A phenylalanine on one of the helices of this actinomycete acyl carrier protein is the most distinctive residue of the site, an aromatic ring in a surface that mixes aliphatic side chains with many acidic ones. The binder was an antibody Fv, and residues are numbered sequentially along each chain, without an antibody numbering scheme. All structures and binding outcomes described here came from a structure prediction model, and none was measured.

Target sequence: MEREEVVTALEKALTEVLDQPVHDLKGDTRLFEDLHLDSTTALETLMALEDTIGLEVDPEELDADDFETVDKFTDFVLKAKA

Starting antibody: VH: QVQLQESGPGLVKPSETLSLTCTVSGGSISKLFLFWGWIRQPPGKGLEWIGSIFYLYSTYYNPSLKSRVTISVDTSKNQFSLKMNSMTAADTAVYYCARKKLKLLKGGGPRVVIYVDYWGQGTLVTVSS VL: QSALTQPPSVSGAPGQRVAISCTGSSAKVELGDFNHWYQQLPRTAPKLLIYGGDFRPSGVPDRFSGSQSGTSASLVITGLQPEDEADYFCQSSDPKGRVRVFGTGTKVTVL

The predicted pose of the binder on its target:
Amino acid sequence: MEREEVVTALEKALTEVLDQPVHDLKGDTRLFEDLHLDSTTALETLMALEDTIGLEVDPEELDADDFETVDKFTDFVLKAKA
Amino acid sequence: QVQLQESGPGLVKPSETLSLTCTVSGGSISKLFLFWGWIRQPPGKGLEWIGSIFYLYSTYYNPSLKSRVTISVDTSKNQFSLKMNSMTAADTAVYYCARKKLKLLKGGGPRVVIYVDYWGQGTLVTVSS
Amino acid sequence: QSALTQPPSVSGAPGQRVAISCTGSSAKVELGDFNHWYQQLPRTAPKLLIYGGDFRPSGVPDRFSGSQSGTSASLVITGLQPEDEADYFCQSSDPKGRVRVFGTGTKVTVL
Repeated sequence: MEREEVVTALEKALTEVLDQPVHDLKGDTRLFEDLHLDSTTALETLMALEDTIGLEVDPEELDADDFETVDKFTDFVLKAKA
Repeated sequence: QVQLQESGPGLVKPSETLSLTCTVSGGSISKLFLFWGWIRQPPGKGLEWIGSIFYLYSTYYNPSLKSRVTISVDTSKNQFSLKMNSMTAADTAVYYCARKKLKLLKGGGPRVVIYVDYWGQGTLVTVSS
Repeated sequence: QSALTQPPSVSGAPGQRVAISCTGSSAKVELGDFNHWYQQLPRTAPKLLIYGGDFRPSGVPDRFSGSQSGTSASLVITGLQPEDEADYFCQSSDPKGRVRVFGTGTKVTVL
């Protein structure tokens, strides 16, 4: 799975979860500070990605550093799917 | 095996600021779906939540205390802190730090719950001249 | 007005069943969808007893059980033991991680 595919899936998930268009995410975009996620919308985003790209994670074990930016989250997804 | 330990002064003068620190051992403060919080208990009385923080991001405060409370995290020290301004005698209490856990329950359909799974030992803070 | 109401005390003899109620204090204050219970033994910190209405964490005896219906929740202790003498607090929660209220607390006395 390519990085561009992960970012496209993330944009789609965030658009649905935040109920507003999310597009043109840059790698250094901060998921919580810039996109205003909270614990609920972050969890809903993970659930949406499980449905769309088969991302299977245990929320209790997720490191916060993997969710800092779009680049870090993309790296995490690619590692989890490898 | 996660352990939480409060540290800070046991005596605070009226109008001064309380500063407490909670040291986390046996686990990492850098897990995403954990909340780090403070709860207090006046002597012989019930439990009152003060507030919590979702990692380094959103803070959630008791509305009655919000104007004078700040909760923050120091990931490099595996610690989180409470500052409470303008202390009065009514603020005398045992102060507990706490870890709140977000859990996805799947029995009977998906459900999300958040509860305190670890408490510190508590530290008495007395507000007196 | 933000408190969850519990009876101040309940008592029972060893082996008996006791129940502790937890209800919203007004029409505008409701239990969340999920309720938690904490046990506080004398001079100790509270500890988790029941979460999500009816789940017991590992190490909690099965004589403790919880239930939730509408704006009311209940903790039941069957086979009451002397070591169950403690204060019990209910708590509501929501998915955003806010802990809005604790219950007023119930002292369980073993006769």

In the starting model, heavy-chain CDR-H1 lay against target residues from Pro59 to Phe67 and also reached the helix bearing Leu43. CDR-H2 gathered around target Phe32, and CDR-H3 met target Leu43 and Glu60. Light-chain Pro95 added a backbone hydrogen bond to target Thr40.

## Design 1: heavy-chain Leu32Phe

Heavy-chain Leu32, in CDR-H1, sat among target Phe32, Leu62, Ala64 and Phe67 and shared a backbone hydrogen bond with Leu62. Replacing it with phenylalanine had a strongly negative predicted effect. The model could no longer place the antibody with confidence. Phenylalanine is also hydrophobic, so the likely difficulty was fitting a broad, rigid ring into the space leucine had occupied.

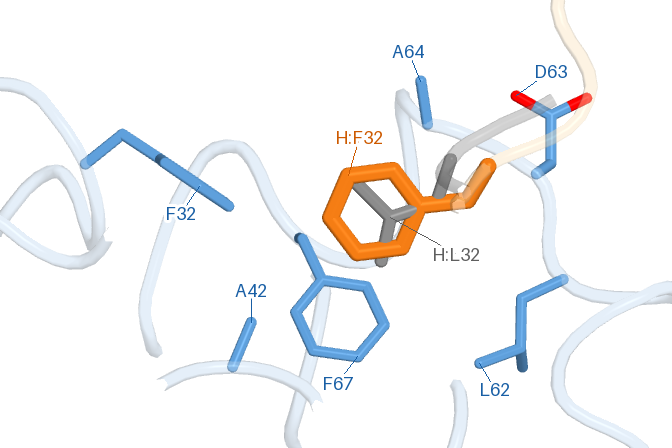
Heavy-chain Leu32Phe near target Phe32, Leu62, Ala64 and Phe67, with the old side chain gray, the new one orange and target residues blue. Here and below, any dashes link polar atoms that lie close in one sampled model; the text goes by what most predictions agree on, which may be fewer bonds.

## Design 2: heavy-chain Lys101Asp

This edit reversed the charge of heavy-chain Lys101, a CDR-H3 residue that rested against target Glu60 and formed a salt bridge with it. The predicted effect was negative. Aspartate put its carboxylate near that of Glu60, probably exchanging an attraction for a repulsion.

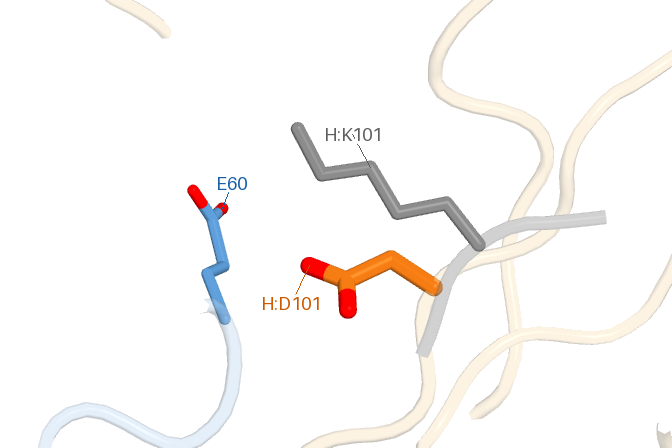
Heavy-chain Lys101Asp beside target Glu60.

## Design 3: heavy-chain Phe54Ile

In CDR-H2, heavy-chain Phe54 lay against target Phe32 and Ser39. Isoleucine in its place gave a negative predicted effect. The new side chain made no lasting contact, and heavy-chain Tyr57 lost its hold on target Phe32 and Glu33, although heavy-chain Leu56 reached target Ala64. A shorter, branched side chain apparently could not supply the reach and flat face of the ring.

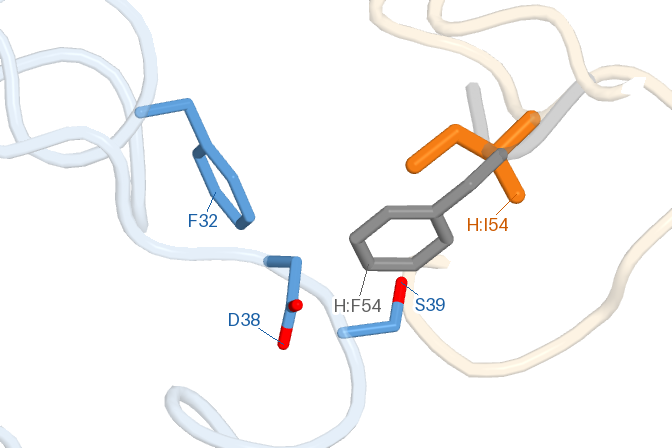
Heavy-chain Phe54Ile with target Phe32, Asp38 and Ser39.

## Design 4: heavy-chain Ser58Tyr

Heavy-chain Ser58, also in CDR-H2, only grazed target Asp38. Enlarging it to tyrosine was predicted to have a negative effect. The new ring met target Phe32, as did heavy-chain Tyr55, but heavy-chain Tyr57 lost that contact and heavy-chain Val112 left target Leu43. The added ring seems to have competed for a surface already covered, disturbing the existing fit.

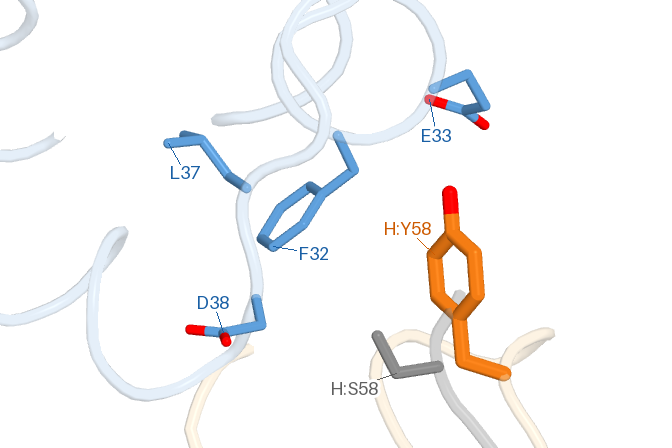
Heavy-chain Ser58Tyr with target Phe32, Glu33, Leu37 and Asp38.

## Design 5: heavy-chain Phe54Arg

Here arginine replaced heavy-chain Phe54, the ring touching target Phe32 and Ser39. The predicted effect was negative and large, and no reliable binding orientation emerged. Although target Asp38 lay nearby, a flexible, charged side chain was probably a poor substitute for an aromatic face against Phe32.

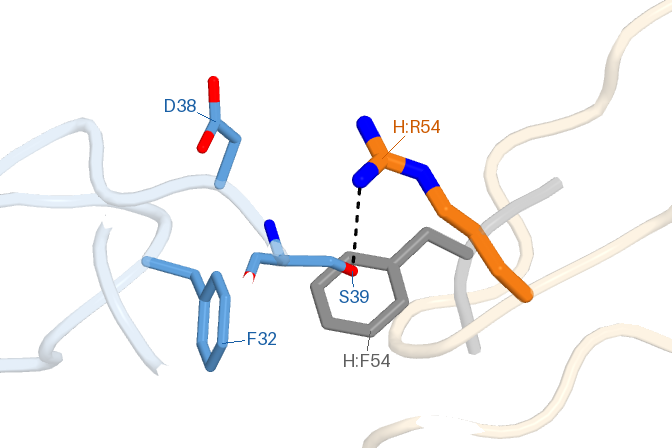
Heavy-chain Phe54Arg near target Phe32, Asp38 and Ser39.

## Design 6: heavy-chain Tyr57Leu

Heavy-chain Tyr57 of CDR-H2 covered both Phe32 and Glu33 of the target. With leucine there, the predicted effect was negative. Leucine retained only the Glu33 contact. Heavy-chain Tyr55 took up Phe32 and hydrogen-bonded to the backbone of target Ala64, and heavy-chain Lys106 formed a salt bridge with target Glu50. These gains apparently did not make up for a ring that spanned two target residues.

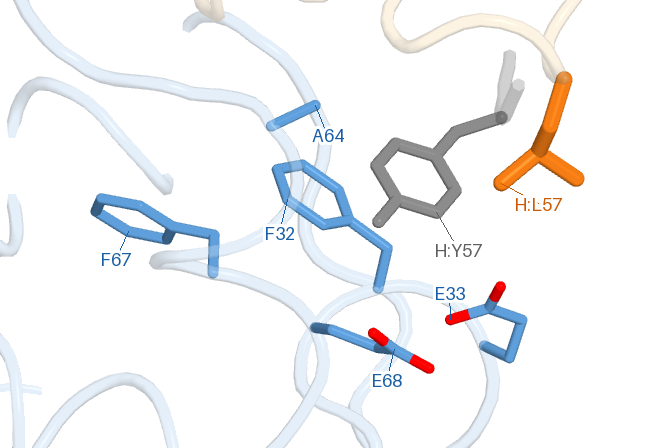
Heavy-chain Tyr57Leu with target Phe32, Glu33, Ala64, Phe67 and Glu68.

## Design 7: heavy-chain Tyr57Pro

The same heavy-chain tyrosine, lying over target Phe32 and Glu33, was next changed to proline. A strongly negative effect was predicted, and the arrangement of the complex became uncertain. Losing the large side chain may have been enough, though proline also restricts the backbone and could have distorted CDR-H2.

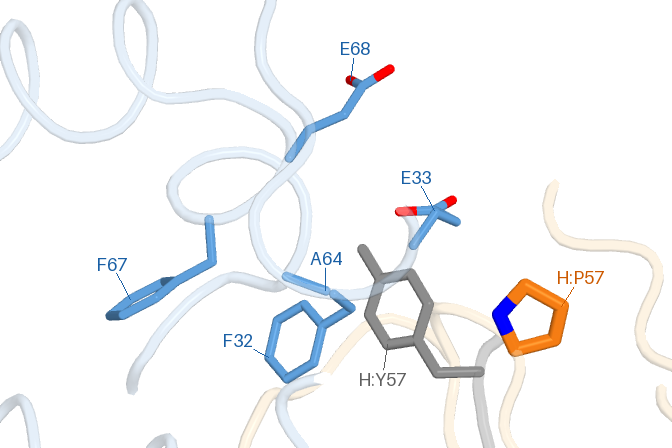
Heavy-chain Tyr57Pro, laid onto the earlier design's pose, near target Phe32, Glu33, Ala64, Phe67 and Glu68.

## Design 8: heavy-chain Phe33Lys

Heavy-chain Phe33, in CDR-H1, nestled among target Ala42, Leu43, Leu46, Pro59 and Leu62. Its change to lysine had a large negative predicted effect. The model found no dependable placement for the antibody. All those neighbours are nonpolar, so lysine would presumably have had to give up water around its charge while filling the space less well.

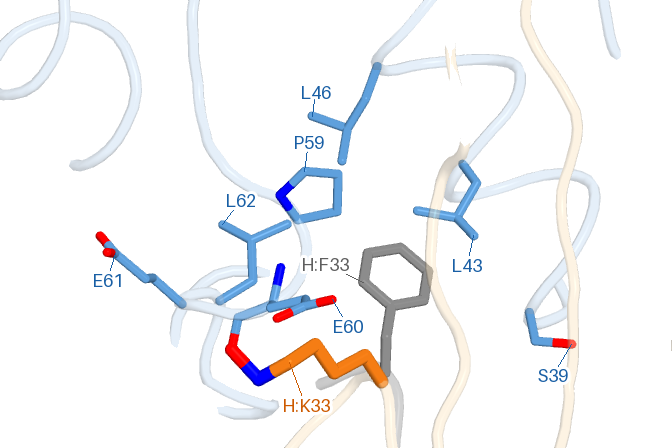
Heavy-chain Phe33Lys near target Ser39, Leu43, Leu46 and Pro59 through Leu62.

## Design 9: heavy-chain Lys31Pro

Proline replaced heavy-chain Lys31, which formed a salt bridge with target Asp63 and a hydrogen bond to the backbone of target Glu61. The predicted effect was negative, and the docking was too uncertain to read contacts from. Proline has neither a charge nor a hydrogen-bond donor, and it constrains the loop. Either the lost interactions or the altered backbone could have been responsible.

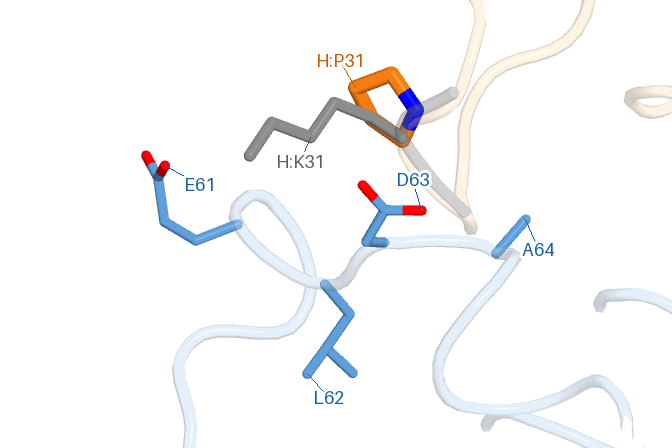
Heavy-chain Lys31Pro near target Glu61, Leu62, Asp63 and Ala64.

## Design 10: heavy-chain Leu32Ala

This edit trimmed heavy-chain Leu32, the side chain among target Phe32, Leu62, Ala64 and Phe67, to a methyl group. Its predicted effect was strongly negative, with no well-defined complex. Alanine probably left the hydrophobic hollow underfilled. Together with the phenylalanine result, this suggested a narrow tolerance for size.

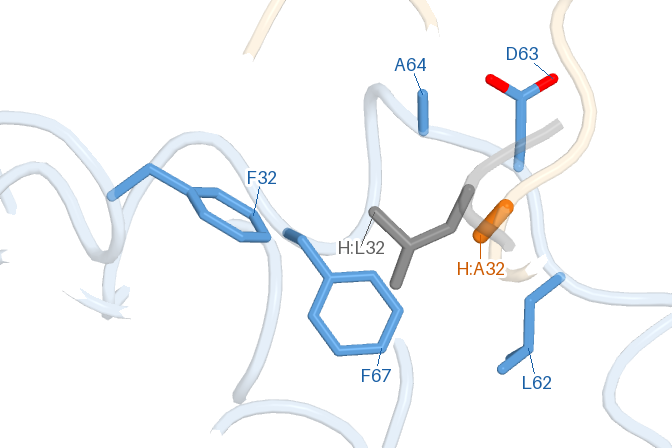
Heavy-chain Leu32Ala near target Phe32, Leu62, Ala64 and Phe67.

## Design 11: heavy-chain Phe54Trp

Heavy-chain Phe54, in contact with target Phe32 and Ser39, was changed to tryptophan. The predicted effect was positive, and this became the best design so far, with Trp54 carried forward. The indole kept both contacts and extended to target Asp38, while heavy-chain Tyr55 gained a hydrogen bond to target Asp65. Set beside isoleucine and arginine, the result suggested that this position favored a flat aromatic surface and had room for a wider one.

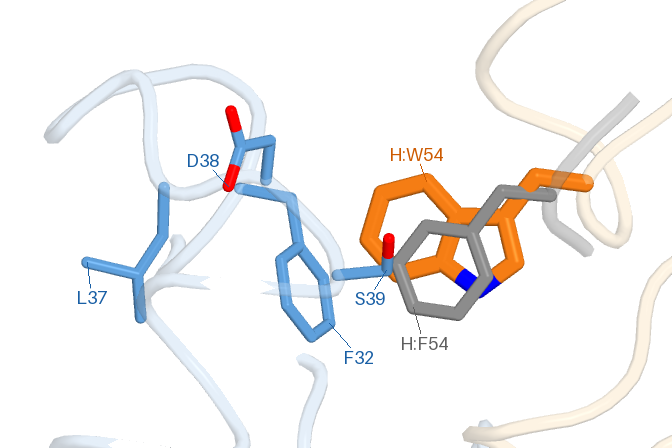
Heavy-chain Phe54Trp with target Phe32, Leu37, Asp38 and Ser39.

## Design 12: heavy-chain Val112Ile

In the Trp54 design, heavy-chain Val112 of CDR-H3 merely brushed target Thr40. Lengthening it to isoleucine brought a positive predicted effect, and the edit joined Trp54 in the best design so far. Isoleucine settled against target Leu43, a contact that valine had made in the starting model. One extra carbon probably closed the gap while preserving the branching next to the backbone.

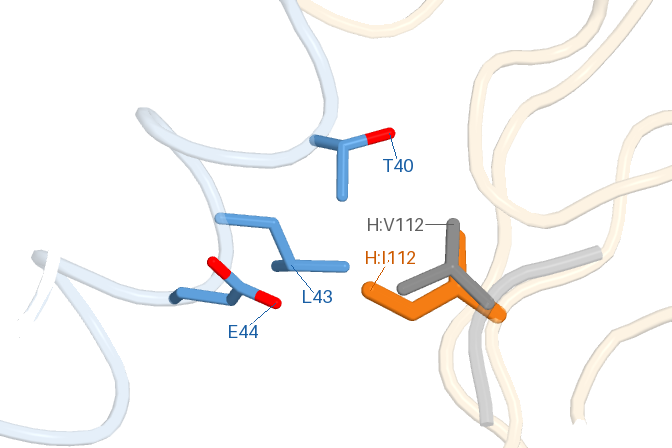
Heavy-chain Val112Ile with target Thr40, Leu43 and Glu44.

## Design 13: heavy-chain Leu32Ala

Alanine was tried again at heavy-chain Leu32, now alongside Trp54 and Ile112. The leucine still touched target Phe32, Leu62, Ala64 and Phe67. Relative to the best design so far, the predicted effect was strongly negative.

This time the contacts could be read. Alanine kept the backbone hydrogen bond to target Leu62 and touched Leu62 and Phe67, but lost Phe32 and Ala64. Heavy-chain Phe33 also reached target Phe67. Because the hydrogen bond survived, the missing side-chain bulk was the likely cause.

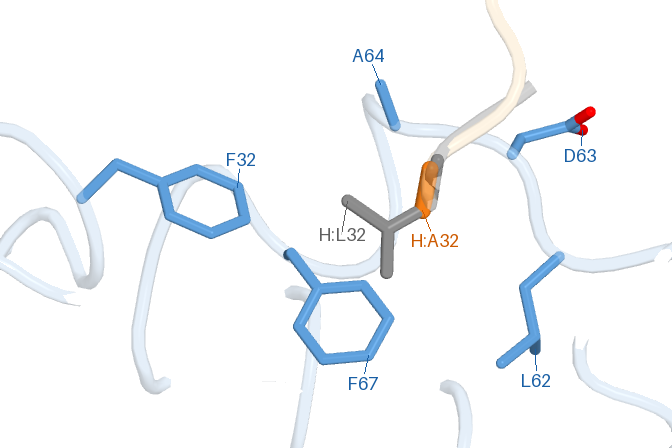
Heavy-chain Leu32Ala with target Phe32, Leu62, Asp63, Ala64 and Phe67.

## Design 14: heavy-chain Leu34Phe

Heavy-chain Leu34, in CDR-H1, had no persistent contact with the target. Phenylalanine there was predicted to have a positive effect, and it was retained in the best design so far.

The ring lay against target Glu60, whose methylene groups offer some nonpolar surface despite the terminal charge. Heavy-chain Lys31, Leu104 and Pro110 gained contacts with target Glu61, Leu43 and Met47, respectively, while heavy-chain Leu32 lost its packing against target Leu62. The benefit may have come from the ring itself or from this wider resettling.

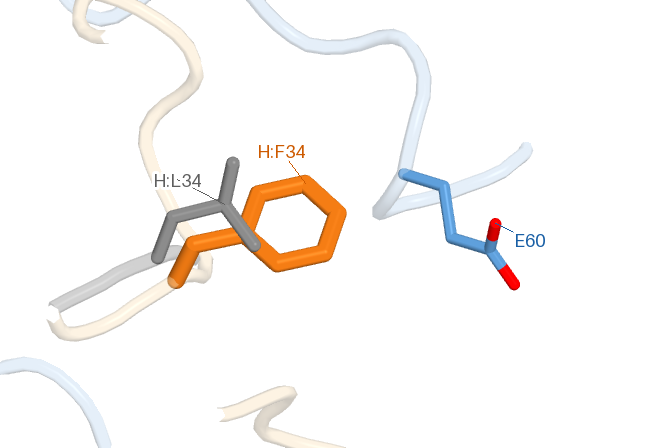
Heavy-chain Leu34Phe beside target Glu60.

## Design 15: heavy-chain Lys101Arg

Arginine replaced heavy-chain Lys101, which still touched target Glu60 and paired with its charge. The predicted effect proved negative. Arginine preserved both the packing and the salt bridge, so the contacts did not explain the result. Positive charge alone was evidently not enough to match lysine.

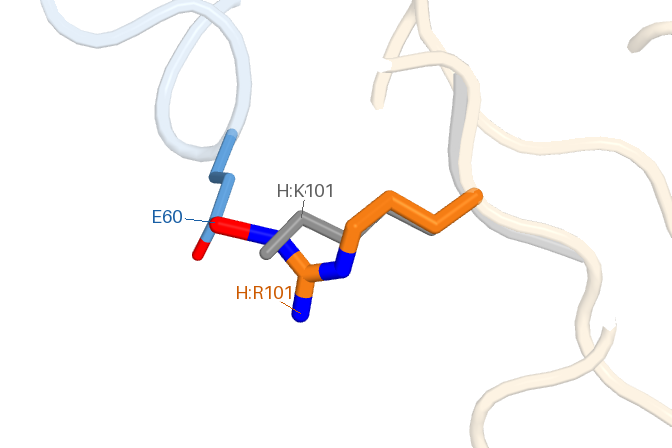
Heavy-chain Lys101Arg beside target Glu60.

## Design 16: heavy-chain Tyr57Ser

Heavy-chain Tyr57, still over target Phe32 and Glu33, was changed to serine. The model predicted a large negative effect. Serine held no stable contact, although heavy-chain Leu56 moved against target Phe32. Heavy-chain Lys31 lost its hydrogen bond and packing with target Glu61, heavy-chain Leu32 lost its backbone bond to target Leu62, and heavy-chain Asp117 came near the like-charged target Glu60. Such distant changes suggested that the tyrosine helped set the orientation of the whole antibody, a role leucine had only partly filled.

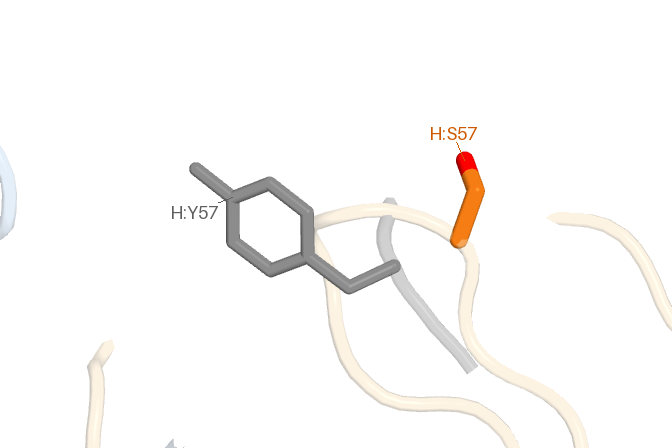
Heavy-chain Tyr57Ser, with the old binder laid onto the new pose and no target residue close enough to be drawn.

## Design 17: heavy-chain Leu32Tyr

Tyrosine replaced heavy-chain Leu32, which now lay against target Phe32, Ala64 and Phe67 and kept its backbone bond to Leu62. The predicted effect was strongly negative, and the model settled on no trustworthy pose. As with phenylalanine, the ring was probably too bulky, and it also brought a hydroxyl group into nonpolar surroundings.

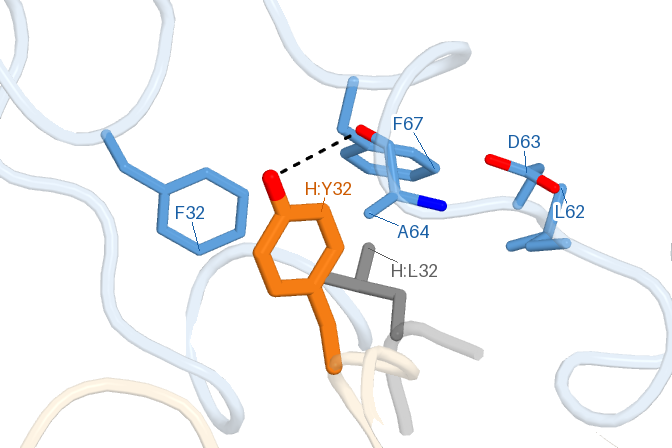
Heavy-chain Leu32Tyr near target Phe32, Leu62, Ala64 and Phe67.

## The resulting antibody

The best design overall was design 14, carrying heavy-chain Leu34Phe + Phe54Trp + Val112Ile and an unchanged light chain. Their combined predicted effect relative to the start was strongly positive, and the interface was modelled with confidence.

Final antibody: VH: QVQLQESGPGLVKPSETLSLTCTVSGGSISKLFFFWGWIRQPPGKGLEWIGSIWYLYSTYYNPSLKSRVTISVDTSKNQFSLKMNSMTAADTAVYYCARKKLKLLKGGGPRIVIYVDYWGQGTLVTVSS VL: QSALTQPPSVSGAPGQRVAISCTGSSAKVELGDFNHWYQQLPRTAPKLLIYGGDFRPSGVPDRFSGSQSGTSASLVITGLQPEDEADYFCQSSDPKGRVRVFGTGTKVTVL

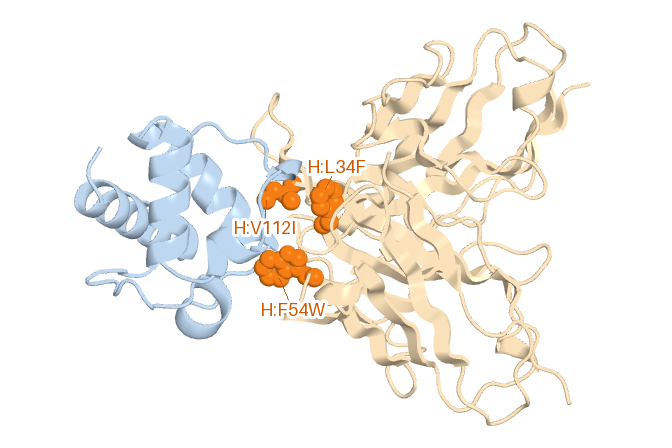
The whole final complex, with the target pale blue, the binder pale orange and the side chains that differ from the start as orange spheres.

## What this target wanted from a binder

The predictions favored a hydrophobic centre supplied by heavy-chain CDR-H1: leucine at position 32 among target Phe32, Ala64 and Phe67, and phenylalanine at 33 against target Leu43, Leu46 and their neighbours. Target Phe32 was best covered by two further heavy-chain rings, tryptophan at 54 and tyrosine at 57. At the acidic margin, the predictions preferred heavy-chain Lys31 by target Asp63 and Lys101 by target Glu60. Gains came from modest enlargements of nonpolar side chains: Trp54, Ile112 toward target Leu43, and Phe34 toward target Glu60.

The heavy-chain changes that the predictions disfavored were a ring or alanine at 32, lysine at 33, loss of the ring at 54 or 57, an extra ring at 58, proline at 31, and either aspartate or arginine at 101.